Shaping a minibinder against CheW

A histidine, set in a loop with a proline close by on either side, is the landmark of this site on CheW, a chemotaxis coupling protein from Desulfovibrionales. Nearby strands add two isoleucines and a threonine.

Target sequence: MEGDIQKRIGPFQASCFYIGEALCGIDINLVQEINKQINYTVVPHSPDYVLGIMNLRGRIVTIIDFGKKLGLGNTKITDDTRIIIVNSKEEQIGLMVDKITDVINGKWEEVSPPPANIKGIQGRYFLGVCKARNKLVALLNVEEALADETKGS

Starting binder, 88 residues: DEEFRRILFRLGREELEKFLRKVGMTEKAKEEFSEFFIEFLENIEEELGEEYKNDPNRERILREIIREGMRIYMKFNGRRIAEEALNQ

The two are predicted to dock like this:
């Protein structure tokens, strides 16, 4: 009998993006849209990675600094900066990232376990690592990456 | 400007009263929440005071923003507030 953890198998697609020099990917099925406009209202007494809330065409979305959330440093606001809108536990969350790249295709059985020595990145945030275009892509567990932290508030 | 603030704080009061009827809080927790809430309304005024001045959907948008801010605050502070109240 397999253990209590369900293995992932089969094909997947990931939307990829940079945070600093880290190339990350998330399950494309979680991505609702990608937005260039960056404006938000600060919510007092929230963790420092919570930038605020934004009205996106009638929808209210919480915006987080995804680089800070992952421990990779602040997301830089440049012309490349984007907000990836994802669903998580029936919430819409905006992930501010440094730059969007491509969608990649892969197979879960070819994903390597997350390396223990990724600097500044907690292992629980990763599903694993795969190769794309001669680069390693860190596949994120979005639910874990968006889990609340008591540190940093 | 003064009118926007008056409208914003009226909407804020209405939404706060609805929220507090749904969520039980000690008086200490209510004081902490009120401090957050006033600061949050001031942030809304500062960020949005000019943007929605003539928007016919202004009140609906502001209520939704107010409600989401309260939800976010409780998401990150609700357990601490409850624990502090128990430790009186």

The binder meets the target's His45 loop and those strands mainly through helices 2 and 4. Every structure and every effect on binding here is a computational prediction, not a measurement. Mutations always refer to the binder, and each variant is built on and compared with the parent sequence, the best design so far.

1. What do p.Glu39Asp, p.Phe40Glu, p.Glu47Asp and p.Lys75Ile do? In helix 2, Glu39 touches target Pro44, Phe40 covers target Val43, Pro44 and Ile53, and Glu47 meets target Tyr40. In helix 4, Lys75 pairs with target Glu91 and Asp148. Result: the variant ranks far worse. No reliable binding geometry emerges, plausibly because a carboxylate replaces the ring over a hydrophobic patch.

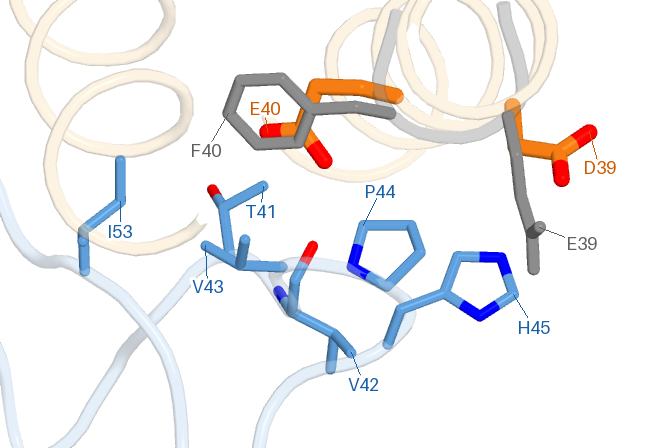
Mutations p.Phe40Glu and p.Glu39Asp on the parent pose near target Val43, Pro44 and Ile53, with old side chains gray, new ones orange and target residues blue. Each close-up shows one of several predicted models, with close polar atoms joined by dashes; the description keeps to bonds found in a majority of the models.

2. How about p.Ile44Thr, p.Glu64Lys, p.Arg71Pro and p.Lys75Ala? Binder Ile44 rests on target Thr41 and Glu64 on target Ile60, while Arg71 and Lys75 both pair with target Glu91. Result: the predicted effect is strongly negative. The binder cannot be placed with confidence, and proline, lacking a backbone hydrogen bond donor, may disrupt helix 4.

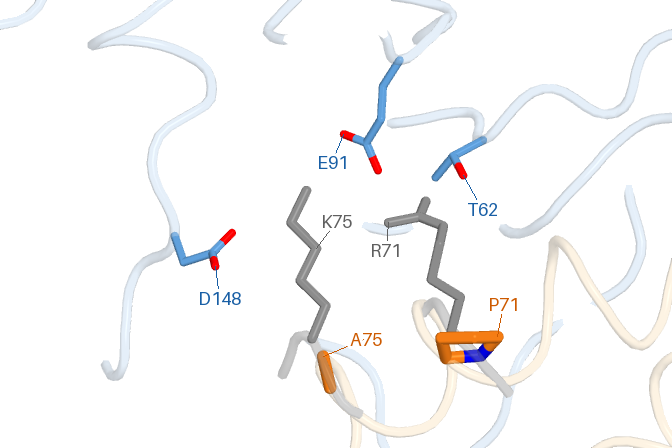
Mutations p.Lys75Ala and p.Arg71Pro on the parent pose, with target Glu91 and Asp148.

3. What follows from p.Ile65Gln, p.Glu68Arg and p.Lys75Arg in helix 4? Ile65 grazes target Ile53 and Ile60, Glu68 contacts both and hydrogen-bonds to target Thr62, and Lys75 makes its two salt bridges. Result: this combination is heavily disfavored. Gln65 bonds to target Asn55 and Arg75 still pairs with target Glu91, but Arg68 loses target Thr62 and the binder shifts. Arginine may be too long at 68.

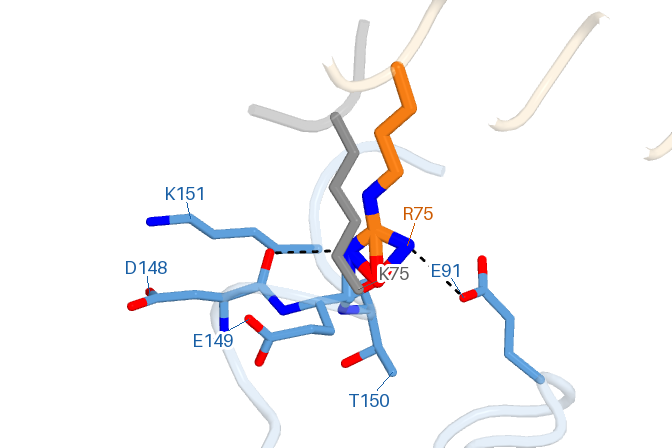
Mutation p.Lys75Arg beside target Glu91, Asp148, Glu149 and Thr150.

4. What if helix 4 takes p.Arg71Ser, p.Ile72Asn and p.Tyr73Met? Arg71 pairs with target Glu91, Ile72 sits on target Val43 and Thr62, and Tyr73 leans on target His45. Result: it ranks far worse, with no dependable pose. Polar asparagine probably suits the target's valine poorly, though its effect is not isolated.

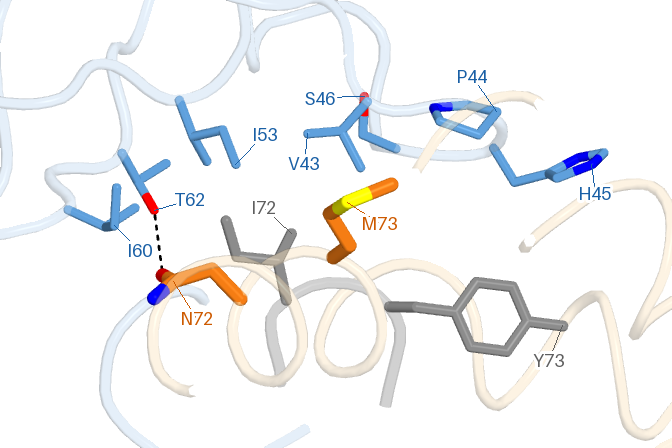
Mutations p.Ile72Asn and p.Tyr73Met near target Val43, His45 and Thr62.

5. How do p.Phe36Trp, p.Glu47Lys and p.Arg71Phe fare? Phe36 in helix 2 lies against target Pro44 and His45, Glu47 against target Tyr40, and Arg71 pairs with target Glu91. Result: the calculation disfavors them. Trp36 adds a hydrogen bond to the target's Pro44 backbone and Lys47 spans target Asn39 to Thr41, but Phe71 finds no lasting partner. An unburied ring may offset those gains.

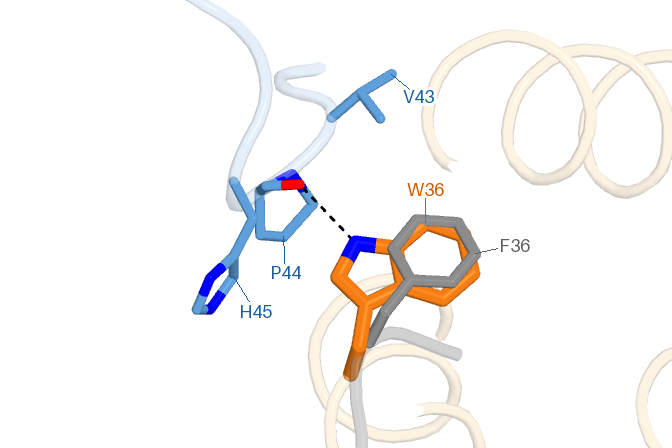
Mutation p.Phe36Trp against target Val43, Pro44 and His45.

6. And p.Phe36Ile, p.Glu64Lys and p.Arg71Ile? The original residues meet the target's histidine loop, Ile60 and Glu91, respectively. Result: a large negative effect is predicted. Ile36 keeps its loop contacts and Lys64 bonds to the target's Gly58 backbone, but Ile71 is disengaged and Ile72 leaves target Thr62. These modest changes do not explain the size of the drop.

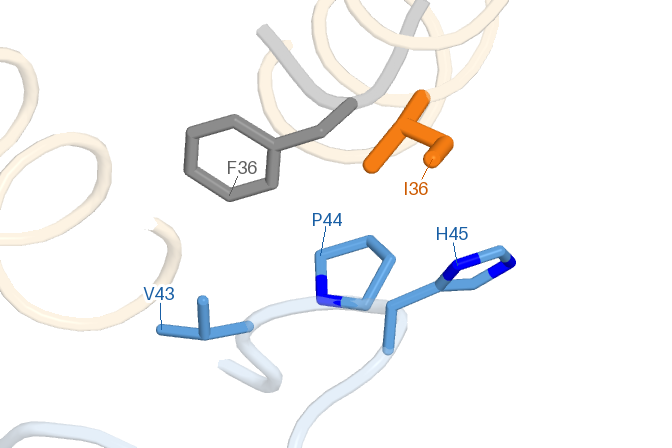
Mutation p.Phe36Ile against target Val43, Pro44 and His45.

7. What comes of p.Ile44Tyr, p.Glu47Gly and p.Arg71Glu? These positions contact target Thr41, Tyr40 and Glu91, in that order. Result: the variant ranks far below the parent sequence. The binder slides, with Tyr44 moving to target Asn55 and Phe40 leaving target Val43. Tyrosine may be too bulky for the original fit, and glycine may loosen helix 2.

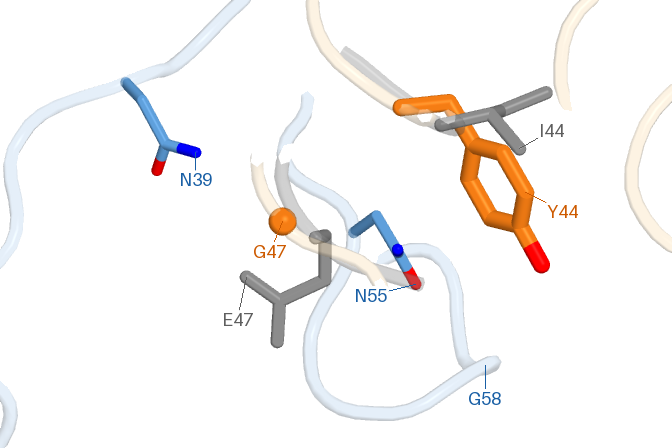
Mutations p.Glu47Gly and p.Ile44Tyr near target Asn39 and Asn55, with the parent overlaid on the variant's pose.

8. What about p.Phe36Val, p.Leu48Met, p.Glu64Pro and p.Gly69Val? Phe36 contacts the histidine loop and Glu64 target Ile60, while Leu48 only brushes target Thr41, and Gly69 target Val43 and Ile53. Result: the set is strongly disfavored, and no convincing complex forms. Proline could distort helix 4, and valine could crowd the space glycine leaves.

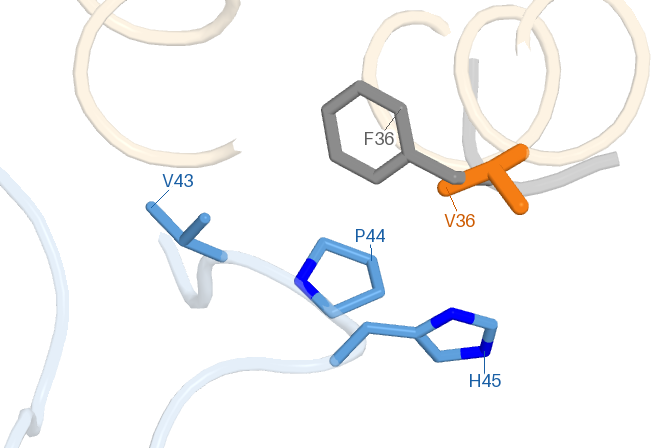
Mutation p.Phe36Val near target Val43, Pro44 and His45.

9. How do p.Ile65Met, p.Ile72Leu and p.Leu86Arg fare in helix 4? Ile65 skims target Ile53 and Ile60, Ile72 contacts target Val43 and Thr62, and Leu86 has no regular target partner. Result: the variant ranks better and becomes the parent sequence. Met65 settles onto both target isoleucines, Leu72 keeps its predecessor's contacts, and Phe76 gains target Ser46. Methionine's longer, flexible chain probably fills a gap over the strands.

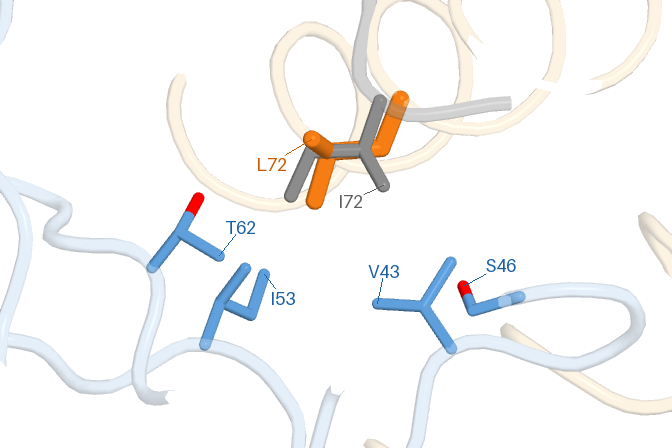
Mutation p.Ile72Leu among target Val43, Ser46, Ile53 and Thr62.

10. What happens with p.Lys28Asp, p.Ala29Ser, p.Met65Ile and p.Leu72Ile? The first two lie off the interface in helix 2. Met65 covers the target isoleucines, and Leu72 target Val43 and Thr62. Result: the predicted effect is negative. Ile65 loses target Ile53 while Ile72 picks it up, suggesting that reach from 65 matters more, although the distant mutations may contribute.

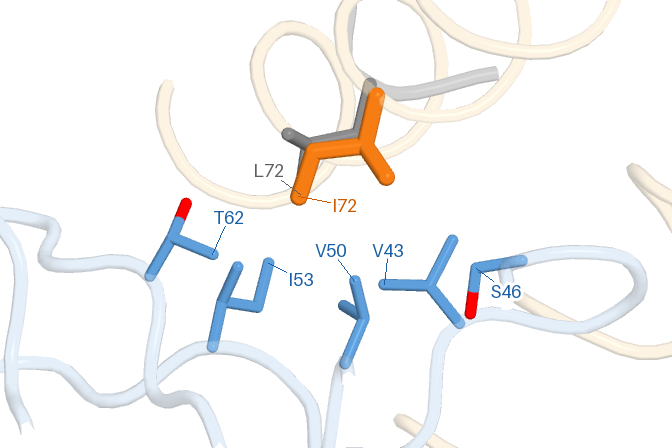
Mutation p.Leu72Ile among target Val43, Val50, Ile53 and Thr62.

11. What do p.Phe36Trp, p.Phe40Tyr, p.Lys75Ser and p.Phe76Asn bring? Phe36 and Phe40 share target Val43 and Pro44, Lys75 now hardly reaches target Glu91, and Phe76 covers target Ser46, Pro47 and Val50. Result: the variant ranks worse. Trp36 and Asn76 hydrogen-bond to the loop backbone, but Tyr40 lacks phenylalanine's contact with target Ile53. The new bonds may not repay the lost nonpolar packing.

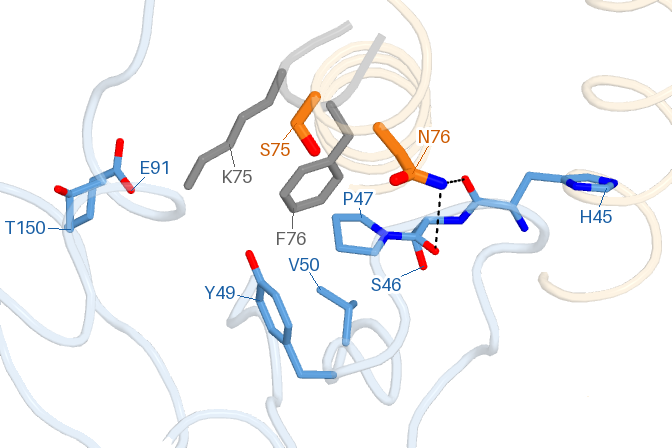
Mutations p.Phe76Asn and p.Lys75Ser by target His45, Ser46, Pro47 and Glu91.

12. What of p.Phe36Leu, p.Glu39Arg, p.Glu64Pro and p.Phe76Met? Glu64 rests on target Ile60, and the other three line the histidine loop. Result: the calculation strongly disfavors this variant. Leu36, Arg39 and Met76 stay on the loop, whereas Pro64 nearly loses target Ile60. Proline within helix 4 is again a likely cost.

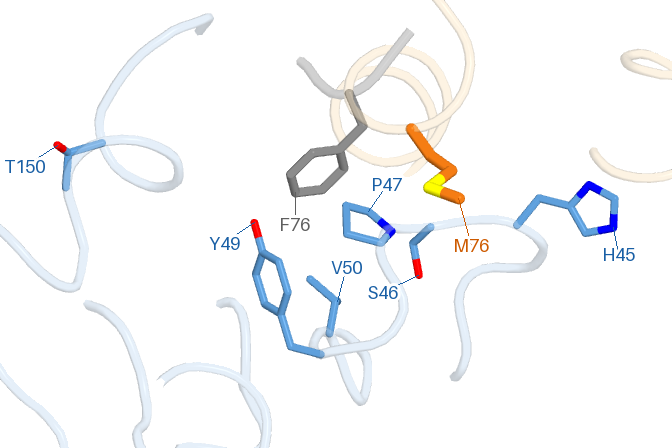
Mutation p.Phe76Met by target His45, Ser46, Pro47 and Val50.

13. What follows from p.Glu2Lys, p.Ile44Leu, p.Glu68Gln and p.Phe76Ala? Glu2 in helix 1 is off the interface, and Ile44 touches target Thr41. Glu68 lies on the target isoleucines, near the like charge of target Glu91, and Phe76 covers target Ser46, Pro47 and Val50. Result: the predicted effect is positive, and all four enter the parent sequence. Gln68 hydrogen-bonds to target Thr62, Leu44 keeps target Thr41, and Ala76 still meets target Ser46 and Pro47. Binder Arg60 and Ile61 gain target Gly58, while Arg71 loses its salt bridge. Relief of charge repulsion is a plausible reason, though no mutation is tested alone.

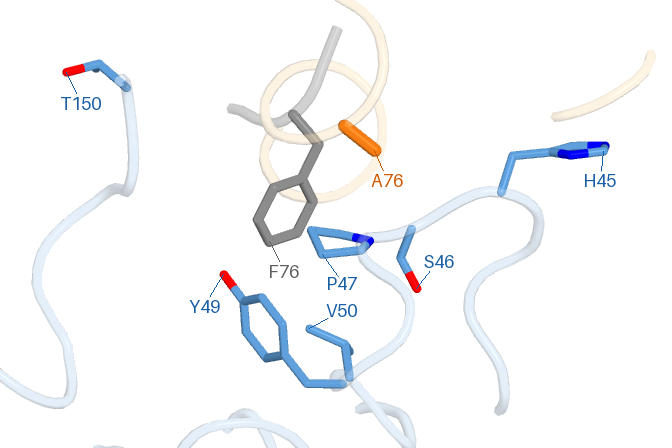
Mutation p.Phe76Ala by target Ser46, Pro47 and Val50.

14. How about p.Leu44Asn, p.Glu47Asp and p.Arg79His? Leu44 and Glu47 both now press on target Thr41, while Arg79 in helix 4 has no stable target contact. Result: the variant ranks much worse. The binder adopts another pose, with Asn44 and Asp47 making only glancing contacts. Short polar side chains seem unable to hold this end of helix 2 in place.

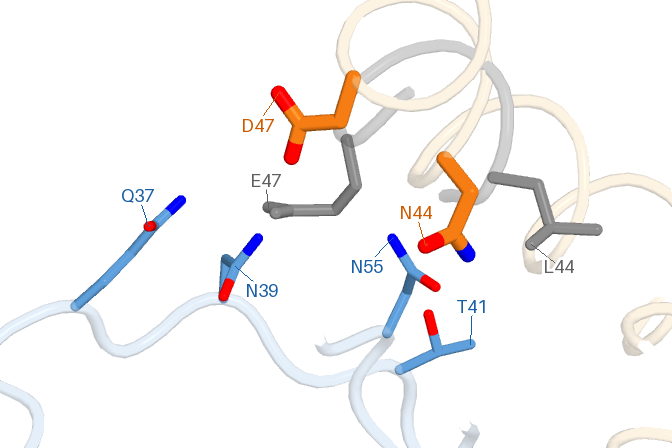
Mutations p.Glu47Asp and p.Leu44Asn near target Asn39, Thr41 and Asn55, with the parent overlaid on the variant's pose.

15. What do p.Leu44Phe, p.Met65Glu and p.Gln68Ile do? Leu44 meets target Thr41, Met65 spans target Ile53, Met54, Asn55 and Ile60, and Gln68 bonds to target Thr62. Result: the predicted effect is sharply negative, leaving the binder's placement uncertain. Likely costs are a charge on the hydrophobic strands, a lost hydrogen bond and extra bulk at 44.

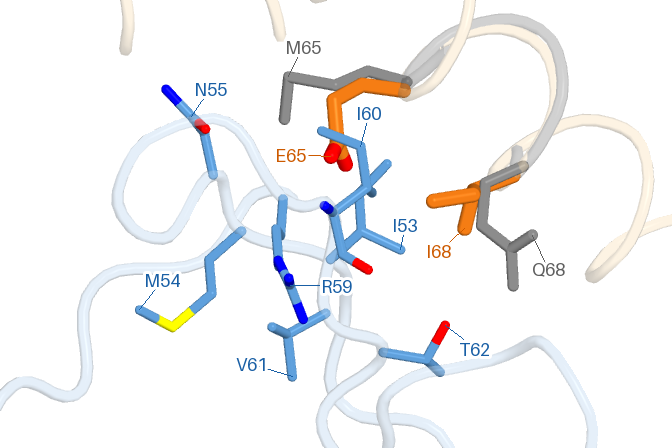
Mutations p.Met65Glu and p.Gln68Ile on the parent pose, with target Ile53, Ile60 and Thr62.

16. And p.Asn43Phe, p.Tyr52Asp, p.Tyr73Leu and p.Arg79Ile? Binder Asn43 hydrogen-bonds to the target's Val42 backbone, and Tyr52 in helix 3 to target Asn55. Tyr73 touches target His45, and Arg79 is off the interface. Result: the variant is disfavored. Phe43 lies on target Val42 and Pro44, Leu73 on target Val43 and His45, and Asp52 disengages. Added packing apparently fails to replace the original hydrogen bonds.

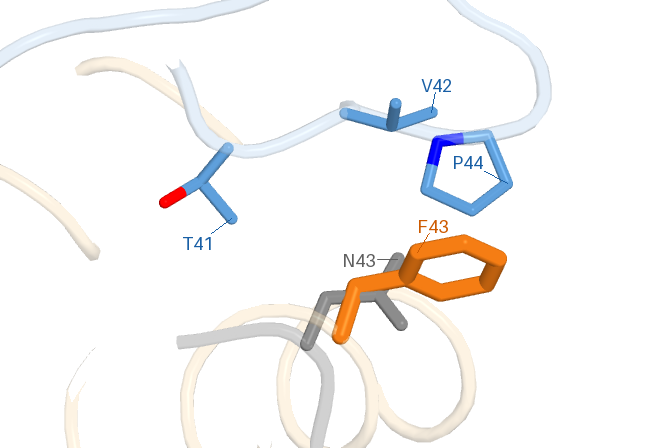
Mutation p.Asn43Phe beside target Thr41, Val42 and Pro44.

17. What comes of p.Glu47His, p.Met65Ile and p.Leu72Ile? Glu47 touches target Thr41, Met65 spans the strands, and Leu72 meets target Val43, Val50 and Thr62. Result: it ranks worse. His47 bonds to target Asn39 and Ile72 broadens its contacts, but Ile65 misses target Met54 and Asn55, and Phe40 loses target Ile53. As in variant 10, methionine and leucine seem the preferred pair.

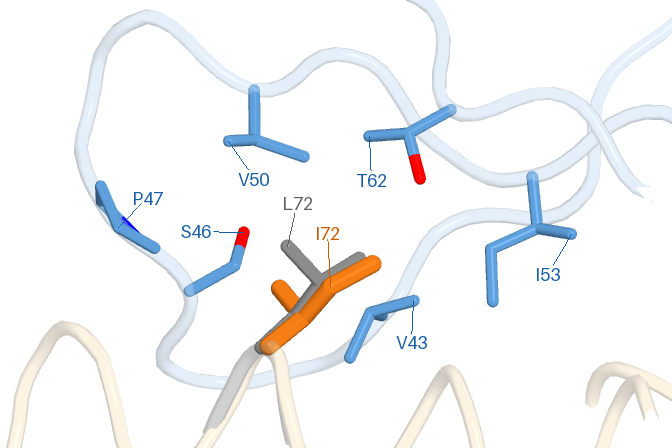
Mutation p.Leu72Ile among target Val43, Ser46, Val50, Ile53 and Thr62.

The best design is variant 13, which ranks far better than the start and carries p.Glu2Lys, p.Ile44Leu, p.Ile65Met, p.Glu68Gln, p.Ile72Leu, p.Phe76Ala and p.Leu86Arg.

Final sequence: DKEFRRILFRLGREELEKFLRKVGMTEKAKEEFSEFFIEFLENLEEELGEEYKNDPNRERILREMIRQGMRLYMKANGRRIAEEARNQ

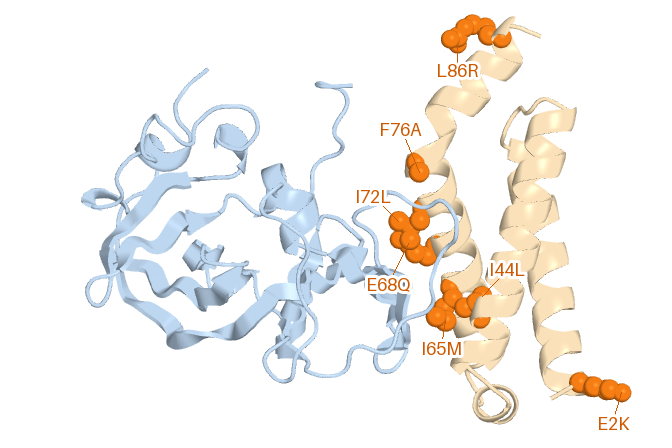
The final complex, with the target pale blue, the binder pale orange and side chains that differ from the start as orange spheres.

For this target, the predictions favor a nonpolar center: binder Phe36 and Phe40 over target Val43 and Pro44, leucine at 72 against target Val43 and Thr62, and a long, flexible methionine at 65 across target Ile53 and Ile60. A medium aliphatic residue at 44 suits target Thr41, Tyr73 rests on target His45, and alanine is enough at 76. Around that center they favor neutral hydrogen bonders: Gln68 to target Thr62, Tyr52 to target Asn55, and Asn43 and Asn77 to the loop backbone.

The predictions disfavor variants with proline in helix 4, acids at 40 or 65, arginine at 68, or polar or aromatic residues at 44. Every variant replacing binder Arg71 also ranks worse, although the final design does without its salt bridge. Because the mutations come in groups, each of these preferences remains an inference.